Engineer: A phenylalanine on a strand marks our site on the beta-lactamase-like protein from Rhodomicrobium.

The target sequence is: MELTVIGCGDAFASGGRINSCYLLDTAHGRLMIDCGATAPHELARAGIRASSADAILISHCHGDHFGGLPSLVLERMFIDRTDKPMEILGPPGIESRFESLMENVYPGILGVKKPFEILFRDLHPGFAIEWRGLMIEAFEVDHFSGSPSLALSVSDGDKQFSFSGDSGFCGGVIAAGRGADLYLVECSTYSTKVEMHLDYLRLSAKFPSIGAKRYLLTHMGDEMLASLDRIDTRVCIAAVDGLKVTI

The starting minibinder is: LSSDEKSVLLKEIPPPNATDEEVKKLAEVGRRFRARARERFAGKKGVLPISEWDSKEGTLRLKVKAPAEDVEGLNIEDILSEEEIEEILS

A model of the two together, with the target as the first chain:
Amino acid sequence: MELTVIGCGDAFASGGRINSCYLLDTAHGRLMIDCGATAPHELARAGIRASSADAILISHCHGDHFGGLPSLVLERMFIDRTDKPMEILGPPGIESRFESLMENVYPGILGVKKPFEILFRDLHPGFAIEWRGLMIEAFEVDHFSGSPSLALSVSDGDKQFSFSGDSGFCGGVIAAGRGADLYLVECSTYSTKVEMHLDYLRLSAKFPSIGAKRYLLTHMGDEMLASLDRIDTRVCIAAVDGLKVTI
Amino acid sequence: LSSDEKSVLLKEIPPPNATDEEVKKLAEVGRRFRARARERFAGKKGVLPISEWDSKEGTLRLKVKAPAEDVEGLNIEDILSEEEIEEILS
């Protein structure tokens, strides 16, 4: 597995970083994990087609995590003109949340004939589905988004990649990271406690309880970005836009 | 390409209702099943224990995807007993 960081920014574009979007390349296909509102710009700058993803996994329905999906639909319709299905996996109710987003951003576009289908699959917290020979497990985490907010794990039976989504400290954050070869985990602050987010001091104290092999910090605000020299580099690295990590 | 891998359905659990309490119990069955499967297949690569819940049917499906030789003759009792499943659901 190889992870490409398209965007690792927080909701406020701290450090000028792109919204949440990651590509996980596997022997079974490419997963796009989150697609925030600024992610389509960076995908285009990098020469990456929206249709190169075989499925899109959404952690939760905040604008910086799913707000780019309408732009991917337009690119598929008018530029790529592919018949490859657009498969979206996310929290229960993801189809309704996507339709509402599309109608507000591009009214009527869902009613236009398309050369491709848009397919939806709910990721229920506490369950693990099979997708093209991968296991995808969803975990409920401590974050308000109008539906369950998810951490995710993706396994091919040899390697495990995990993603926290956005969350305060909770059992779901620990469970999602357990046994991961790489845990992409939100770290919004260094020491300041923010509701429904993680600080480095509390998060790093829990690394032994989580039990991941390596941690990739993401979703960092200005305090955390100013504190990168204080992280434990033995098991932990900070994400940057464009970073590639072999898992 | 042909593959030696198989996805073997071991158990279906169709609850009469999919209440929030019952869904939590189904999730616990799934977690216990996956933990036991990881123990049973410890050290083997390419083994995926799966617990899929179909919210429309209310059915939980317990599966193992693995090399065919690793799942030959496998049944649910080899991983999680019917008694243990009933205890979690009760």

How do they meet?

Analyst: Every structure and binding effect here comes from computation rather than measurement. The binder has 90 residues, so higher numbers belong to the target. That phenylalanine, F127, is surrounded by binder V23, L26, A27, W53 and L60. The binder's second strand pairs with target A128 through the backbone of S51, and salt bridges reach target R121, E137 and D158.

Engineer: The first step is R34->K with R38->K. Does it strengthen or weaken the complex?

Analyst: It weakens the predicted complex. On the first helix, K34 keeps the salt bridge to target E137 but stops packing against A128, and position 38 loses its faint contact. Binder S51 also loses a hydrogen bond, although K63 gains a bridge to E130. Lysine preserves charge, but may lack the packing surface of arginine's flat tip.

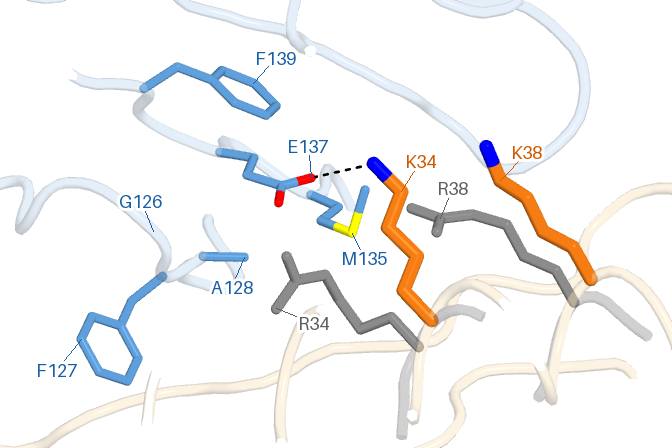
R34->K and R38->K near target A128 and E137, with old side chains gray, new ones orange and target residues blue. Only one of the repeated predictions is pictured each time, with dashes for its possible hydrogen bonds; the description keeps to bonds found in a majority of the models.

Engineer: Is the variant with R34->I, K44->G and S51->Y better, worse or the same as the baseline?

Analyst: Far worse, by prediction, with no reliable placement on the target. Isoleucine cannot reproduce the R34 bridge to E137, and tyrosine may crowd the strand pairing. Loop residue K44 only grazes G157 to begin with.

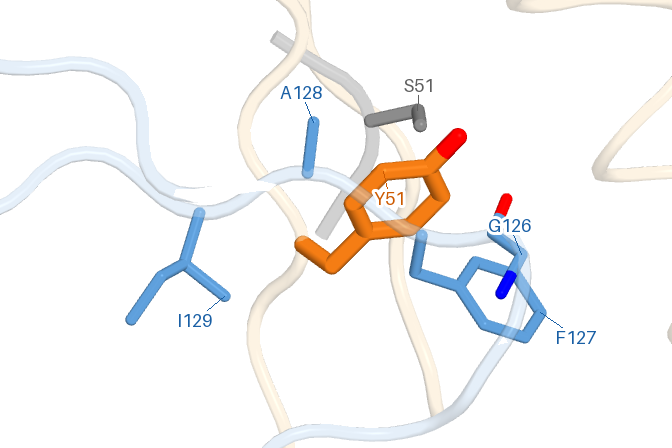
S51->Y laid onto the earlier pose, beside target F127 and A128.

Engineer: Explain what V47->Q with S51->W does to binding.

Analyst: It severely impairs predicted binding, leaving the pose uncertain. Loop residue V47 hardly reaches G157, so the large ring at the pairing position is the likelier culprit, though neither mutation is isolated.

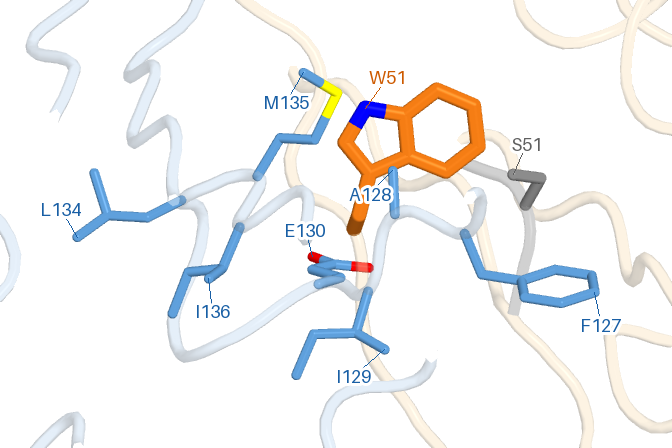
S51->W overlaid on the earlier pose, near target A128, I129 and M135.

Engineer: Is binding preserved, improved or reduced following L26->D, L48->F and I50->W?

Analyst: Greatly reduced in the model, and no dependable pose emerges. Aspartate puts a charge where leucine covers F127. On the second strand, L48 and I50 both rest against target M135, and aromatic replacements may be too bulky.

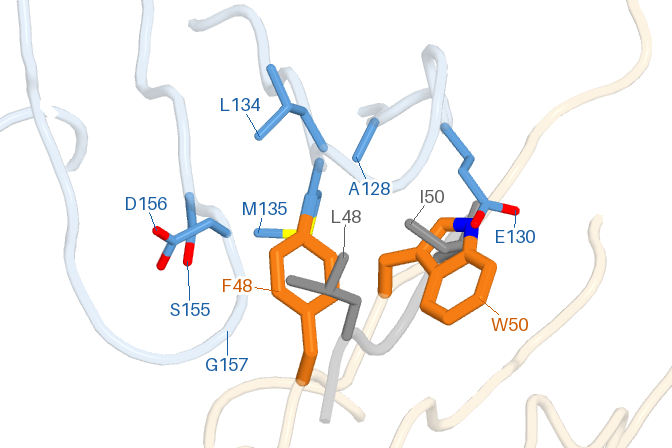
L48->F and I50->W with target E130, L134 and M135.

Engineer: Do R31->N, I50->Y and S51->W undermine what the baseline does well?

Analyst: Yes, they are predicted to undermine it badly. The binder shifts, and W51 pairs with the backbone of E130 instead of A128. Y50 merely brushes E130, giving up isoleucine's packing, while helix position 31 loses its marginal touch on G126. The rings may be pushing the strand out of register.

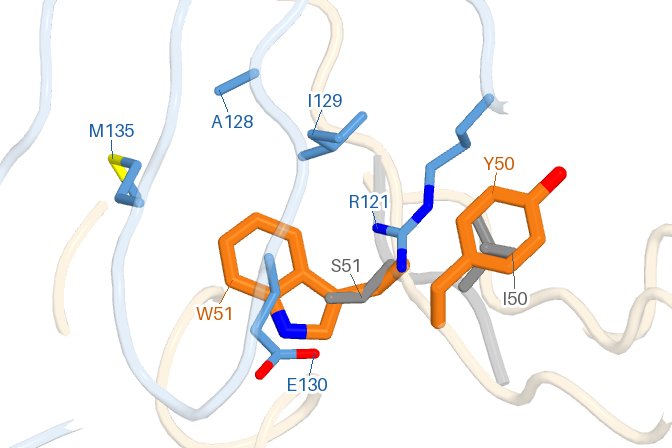
S51->W and I50->Y near target A128, E130 and M135, with the old binder laid onto the new pose.

Engineer: Do A27->L and S51->T make the binder stickier?

Analyst: No, it is expected to be much less sticky. L27 still lies against G126 and F127. T51 keeps the backbone pairing but lacks serine's additional hydrogen bond to A128, and binder E52 sits near the like-charged E130. Even modest extra bulk may disturb this close fit.

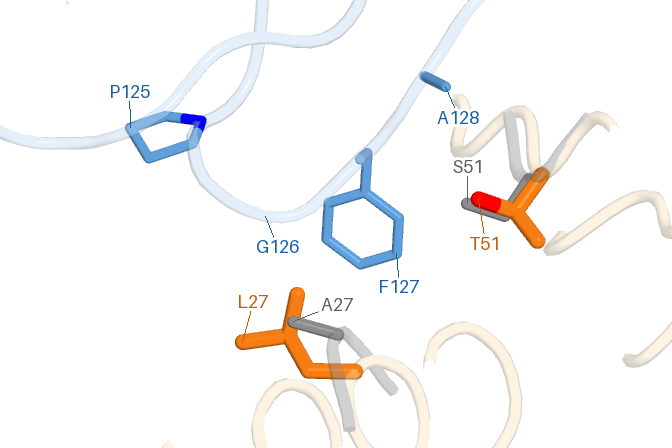
S51->T and A27->L beside target G126, F127 and A128.

Engineer: Do R31->L, R38->V and E52->V strengthen or weaken the complex?

Analyst: They weaken the modelled complex sharply. Both helix arginines are peripheral, but E52, on the second strand, bridges to R121, leans on I129 and hydrogen-bonds to the E130 backbone. Valine can make neither polar contact and scarcely reaches the target, which plausibly explains much of the loss.

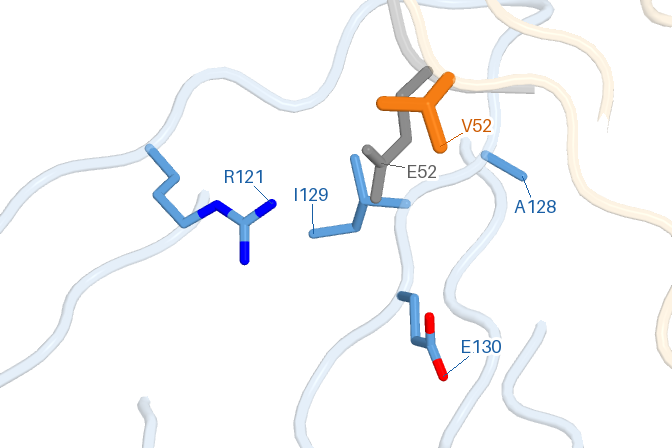
E52->V with target R121, I129 and E130.

Engineer: Is the combination of A27->K, K45->L and S51->Y better, worse or the same?

Analyst: Much worse in prediction, without a trustworthy pose. Leucine cannot keep the K45 loop's salt bridge to D158, and the other mutations put large side chains where small ones closely approach the target. Any of these could contribute.

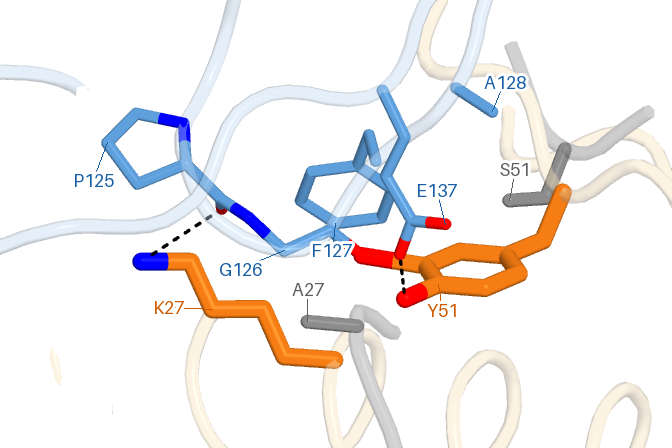
S51->Y and A27->K near target G126, F127 and A128.

Engineer: What do L26->M and L48->M do to binding?

Analyst: They greatly impair computed binding. M26 still meets F127, but M48 gives up L134, S155 and D156, keeping M135 and G157 and adding G133. Nearby, binder K45 loses its bridge to D158. Leucine's particular shape seems to matter beyond its hydrophobicity.

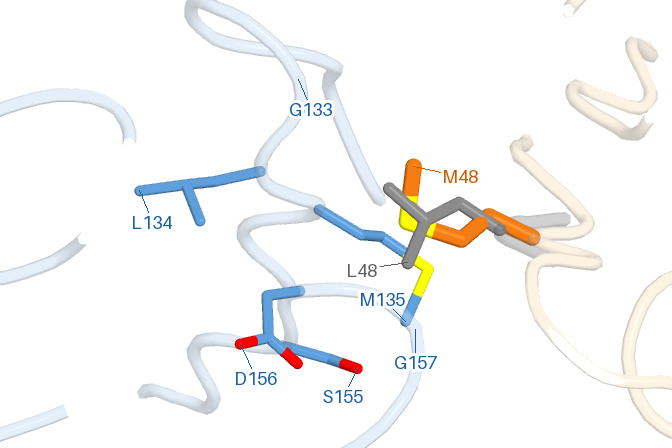
L48->M among target G133, L134, M135 and G157.

Engineer: After V23->G, L48->Y and S51->Y, is binding preserved, improved or reduced?

Analyst: Predicted binding is heavily reduced, with no settled pose to interpret. Glycine removes a side chain from F127 and may loosen the helix, while the tyrosines probably overfill the space along the second strand.

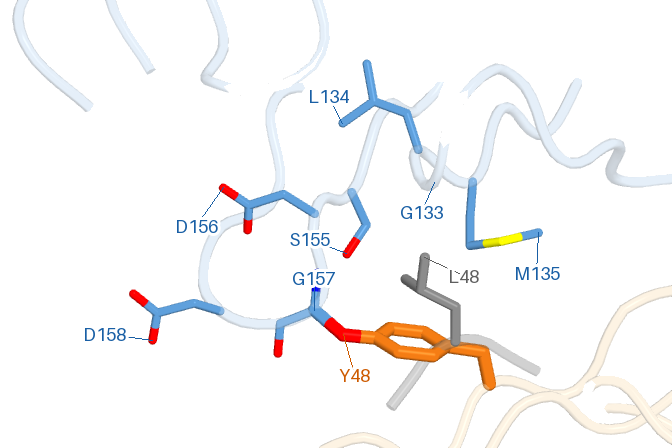
L48->Y with target L134, M135, S155 and G157.

Engineer: Do S7->T, K65->R and I76->S undermine the baseline?

Analyst: No, they are predicted to build on it, and this becomes the baseline. On the first strand, T7 keeps the hydrogen bond to E130 and adds packing. On the third, R65 forms a salt bridge with E130 where lysine only packs, and still touches G133. Loop position 76 has no lasting target contact either way. Better engagement of E130 is the likely reason, though no single mutation can take credit.

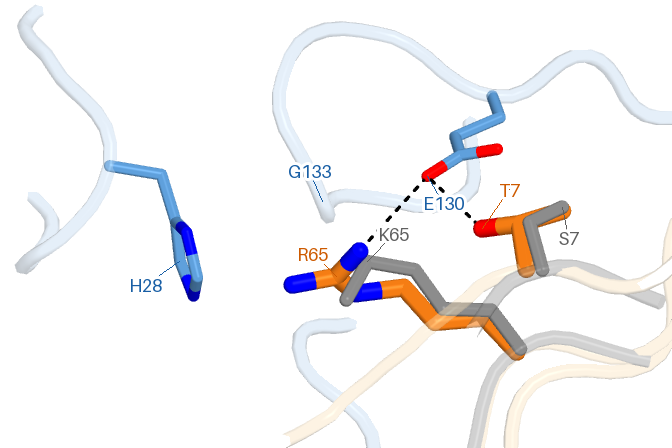
K65->R and S7->T beside target E130 and G133.

Engineer: Do R34->W and S51->Q make this binder stickier?

Analyst: No, far less sticky in the model, and its placement is unresolved. Tryptophan cannot supply the charge that pairs with E137, and glutamine may be too long beside A128.

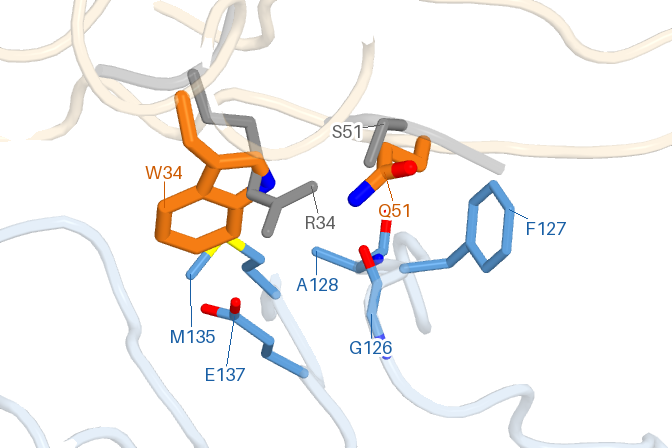
S51->Q and R34->W superimposed on the earlier pose, near target A128 and E137.

Engineer: Does P15->K with I50->L strengthen or weaken the complex?

Analyst: It strengthens the predicted complex, and both mutations join the baseline. Loop position 15 stays off the interface, and L50 meets I129, E130 and M135 just as isoleucine does. Moving the branch away from the backbone might ease the fit, but the contacts do not explain the gain.

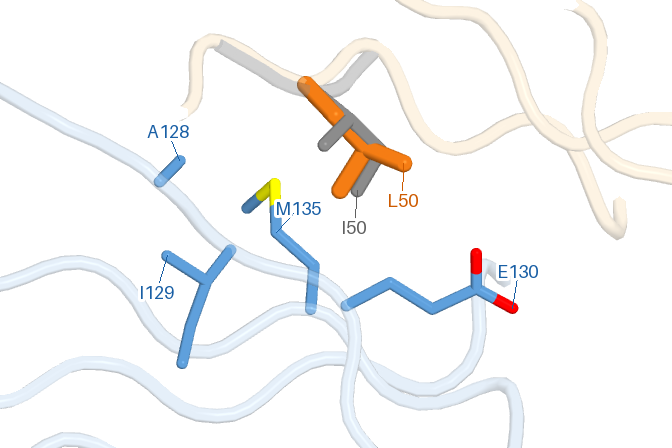
I50->L against target I129, E130 and M135.

Engineer: Is A27->L with R65->Y better, worse or the same as that baseline?

Analyst: Far worse, as computed. Y65 rests against E130 and G133 but cannot form the salt bridge, and binder T7 loses its packing. L27 retains G126 and F127, yet neighbouring L26 loses F127, suggesting crowding around the ring.

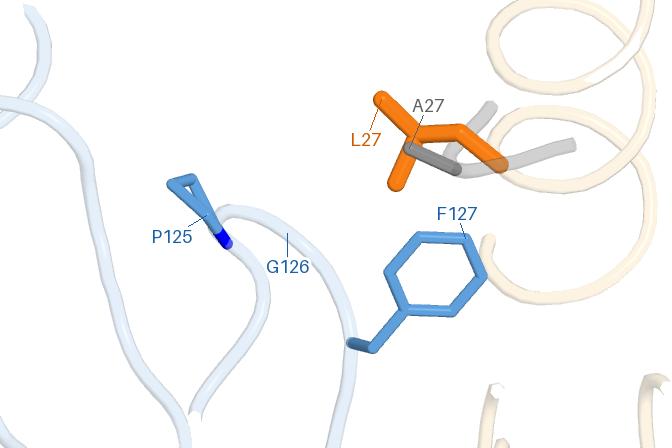
A27->L beside target P125, G126 and F127.

Engineer: Explain what L50->A, T59->V and R65->K do to binding.

Analyst: They impair predicted binding, so the baseline stands. A50 only skims the surface that leucine covers. K65 keeps G133 but loses E130, as T7 also loses E130. Position 59, on the third strand, makes no consistent target contact before or after. Lost packing and lost charge pairing probably both contribute.

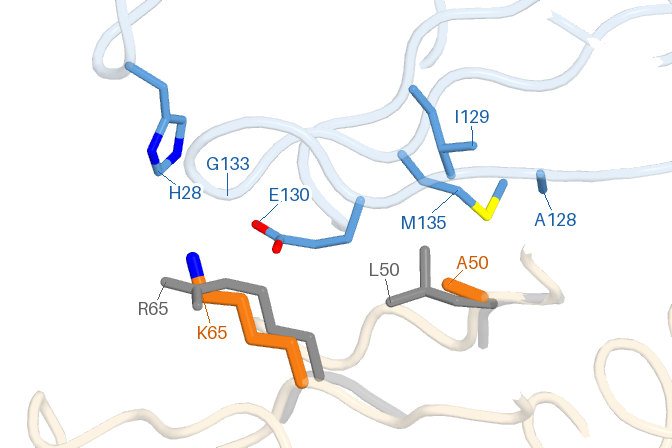
L50->A and R65->K with target I129, E130, G133 and M135.

Engineer: Which design is best overall?

Analyst: The one carrying S7->T, P15->K, I50->L, K65->R and I76->S. It is predicted to bind far better than the start, with a confidently modelled interface.

Its sequence is: LSSDEKTVLLKEIPKPNATDEEVKKLAEVGRRFRARARERFAGKKGVLPLSEWDSKEGTLRLKVRAPAEDVEGLNSEDILSEEEIEEILS

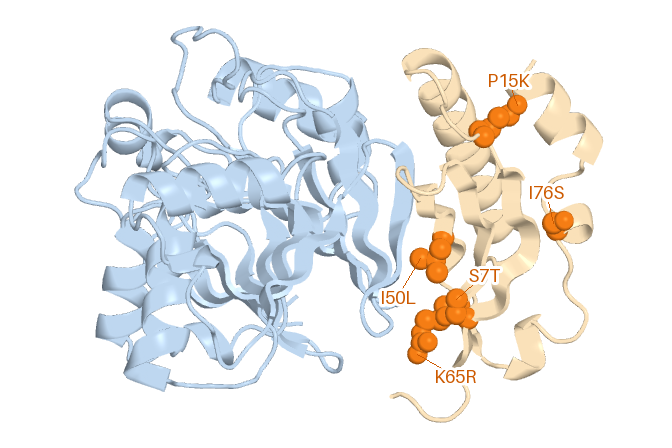
The final complex, with the target pale blue, the binder pale orange and side chains that differ from the start as orange spheres.

Engineer: What does this target want from a binder?

Analyst: The predictions favor a hydrophobic cradle for F127, made of binder V23, L26, W53, L60 and a small A27. Along the second strand they favor leucines at 48 and 50, serine at 51 pairing with A128, and glutamate at 52 facing R121. Target acids are best met by T7 and R65 at E130, R34 and R38 at E137, and K45 at D158.

They disfavor removing those salt bridges, swapping those arginines for lysine, enlarging 27, replacing L48, or putting a ring or alanine at 50. Every variant that enlarges S51 fares far worse, even with threonine. Because the mutations always come in groups, each preference for a single position remains an inference.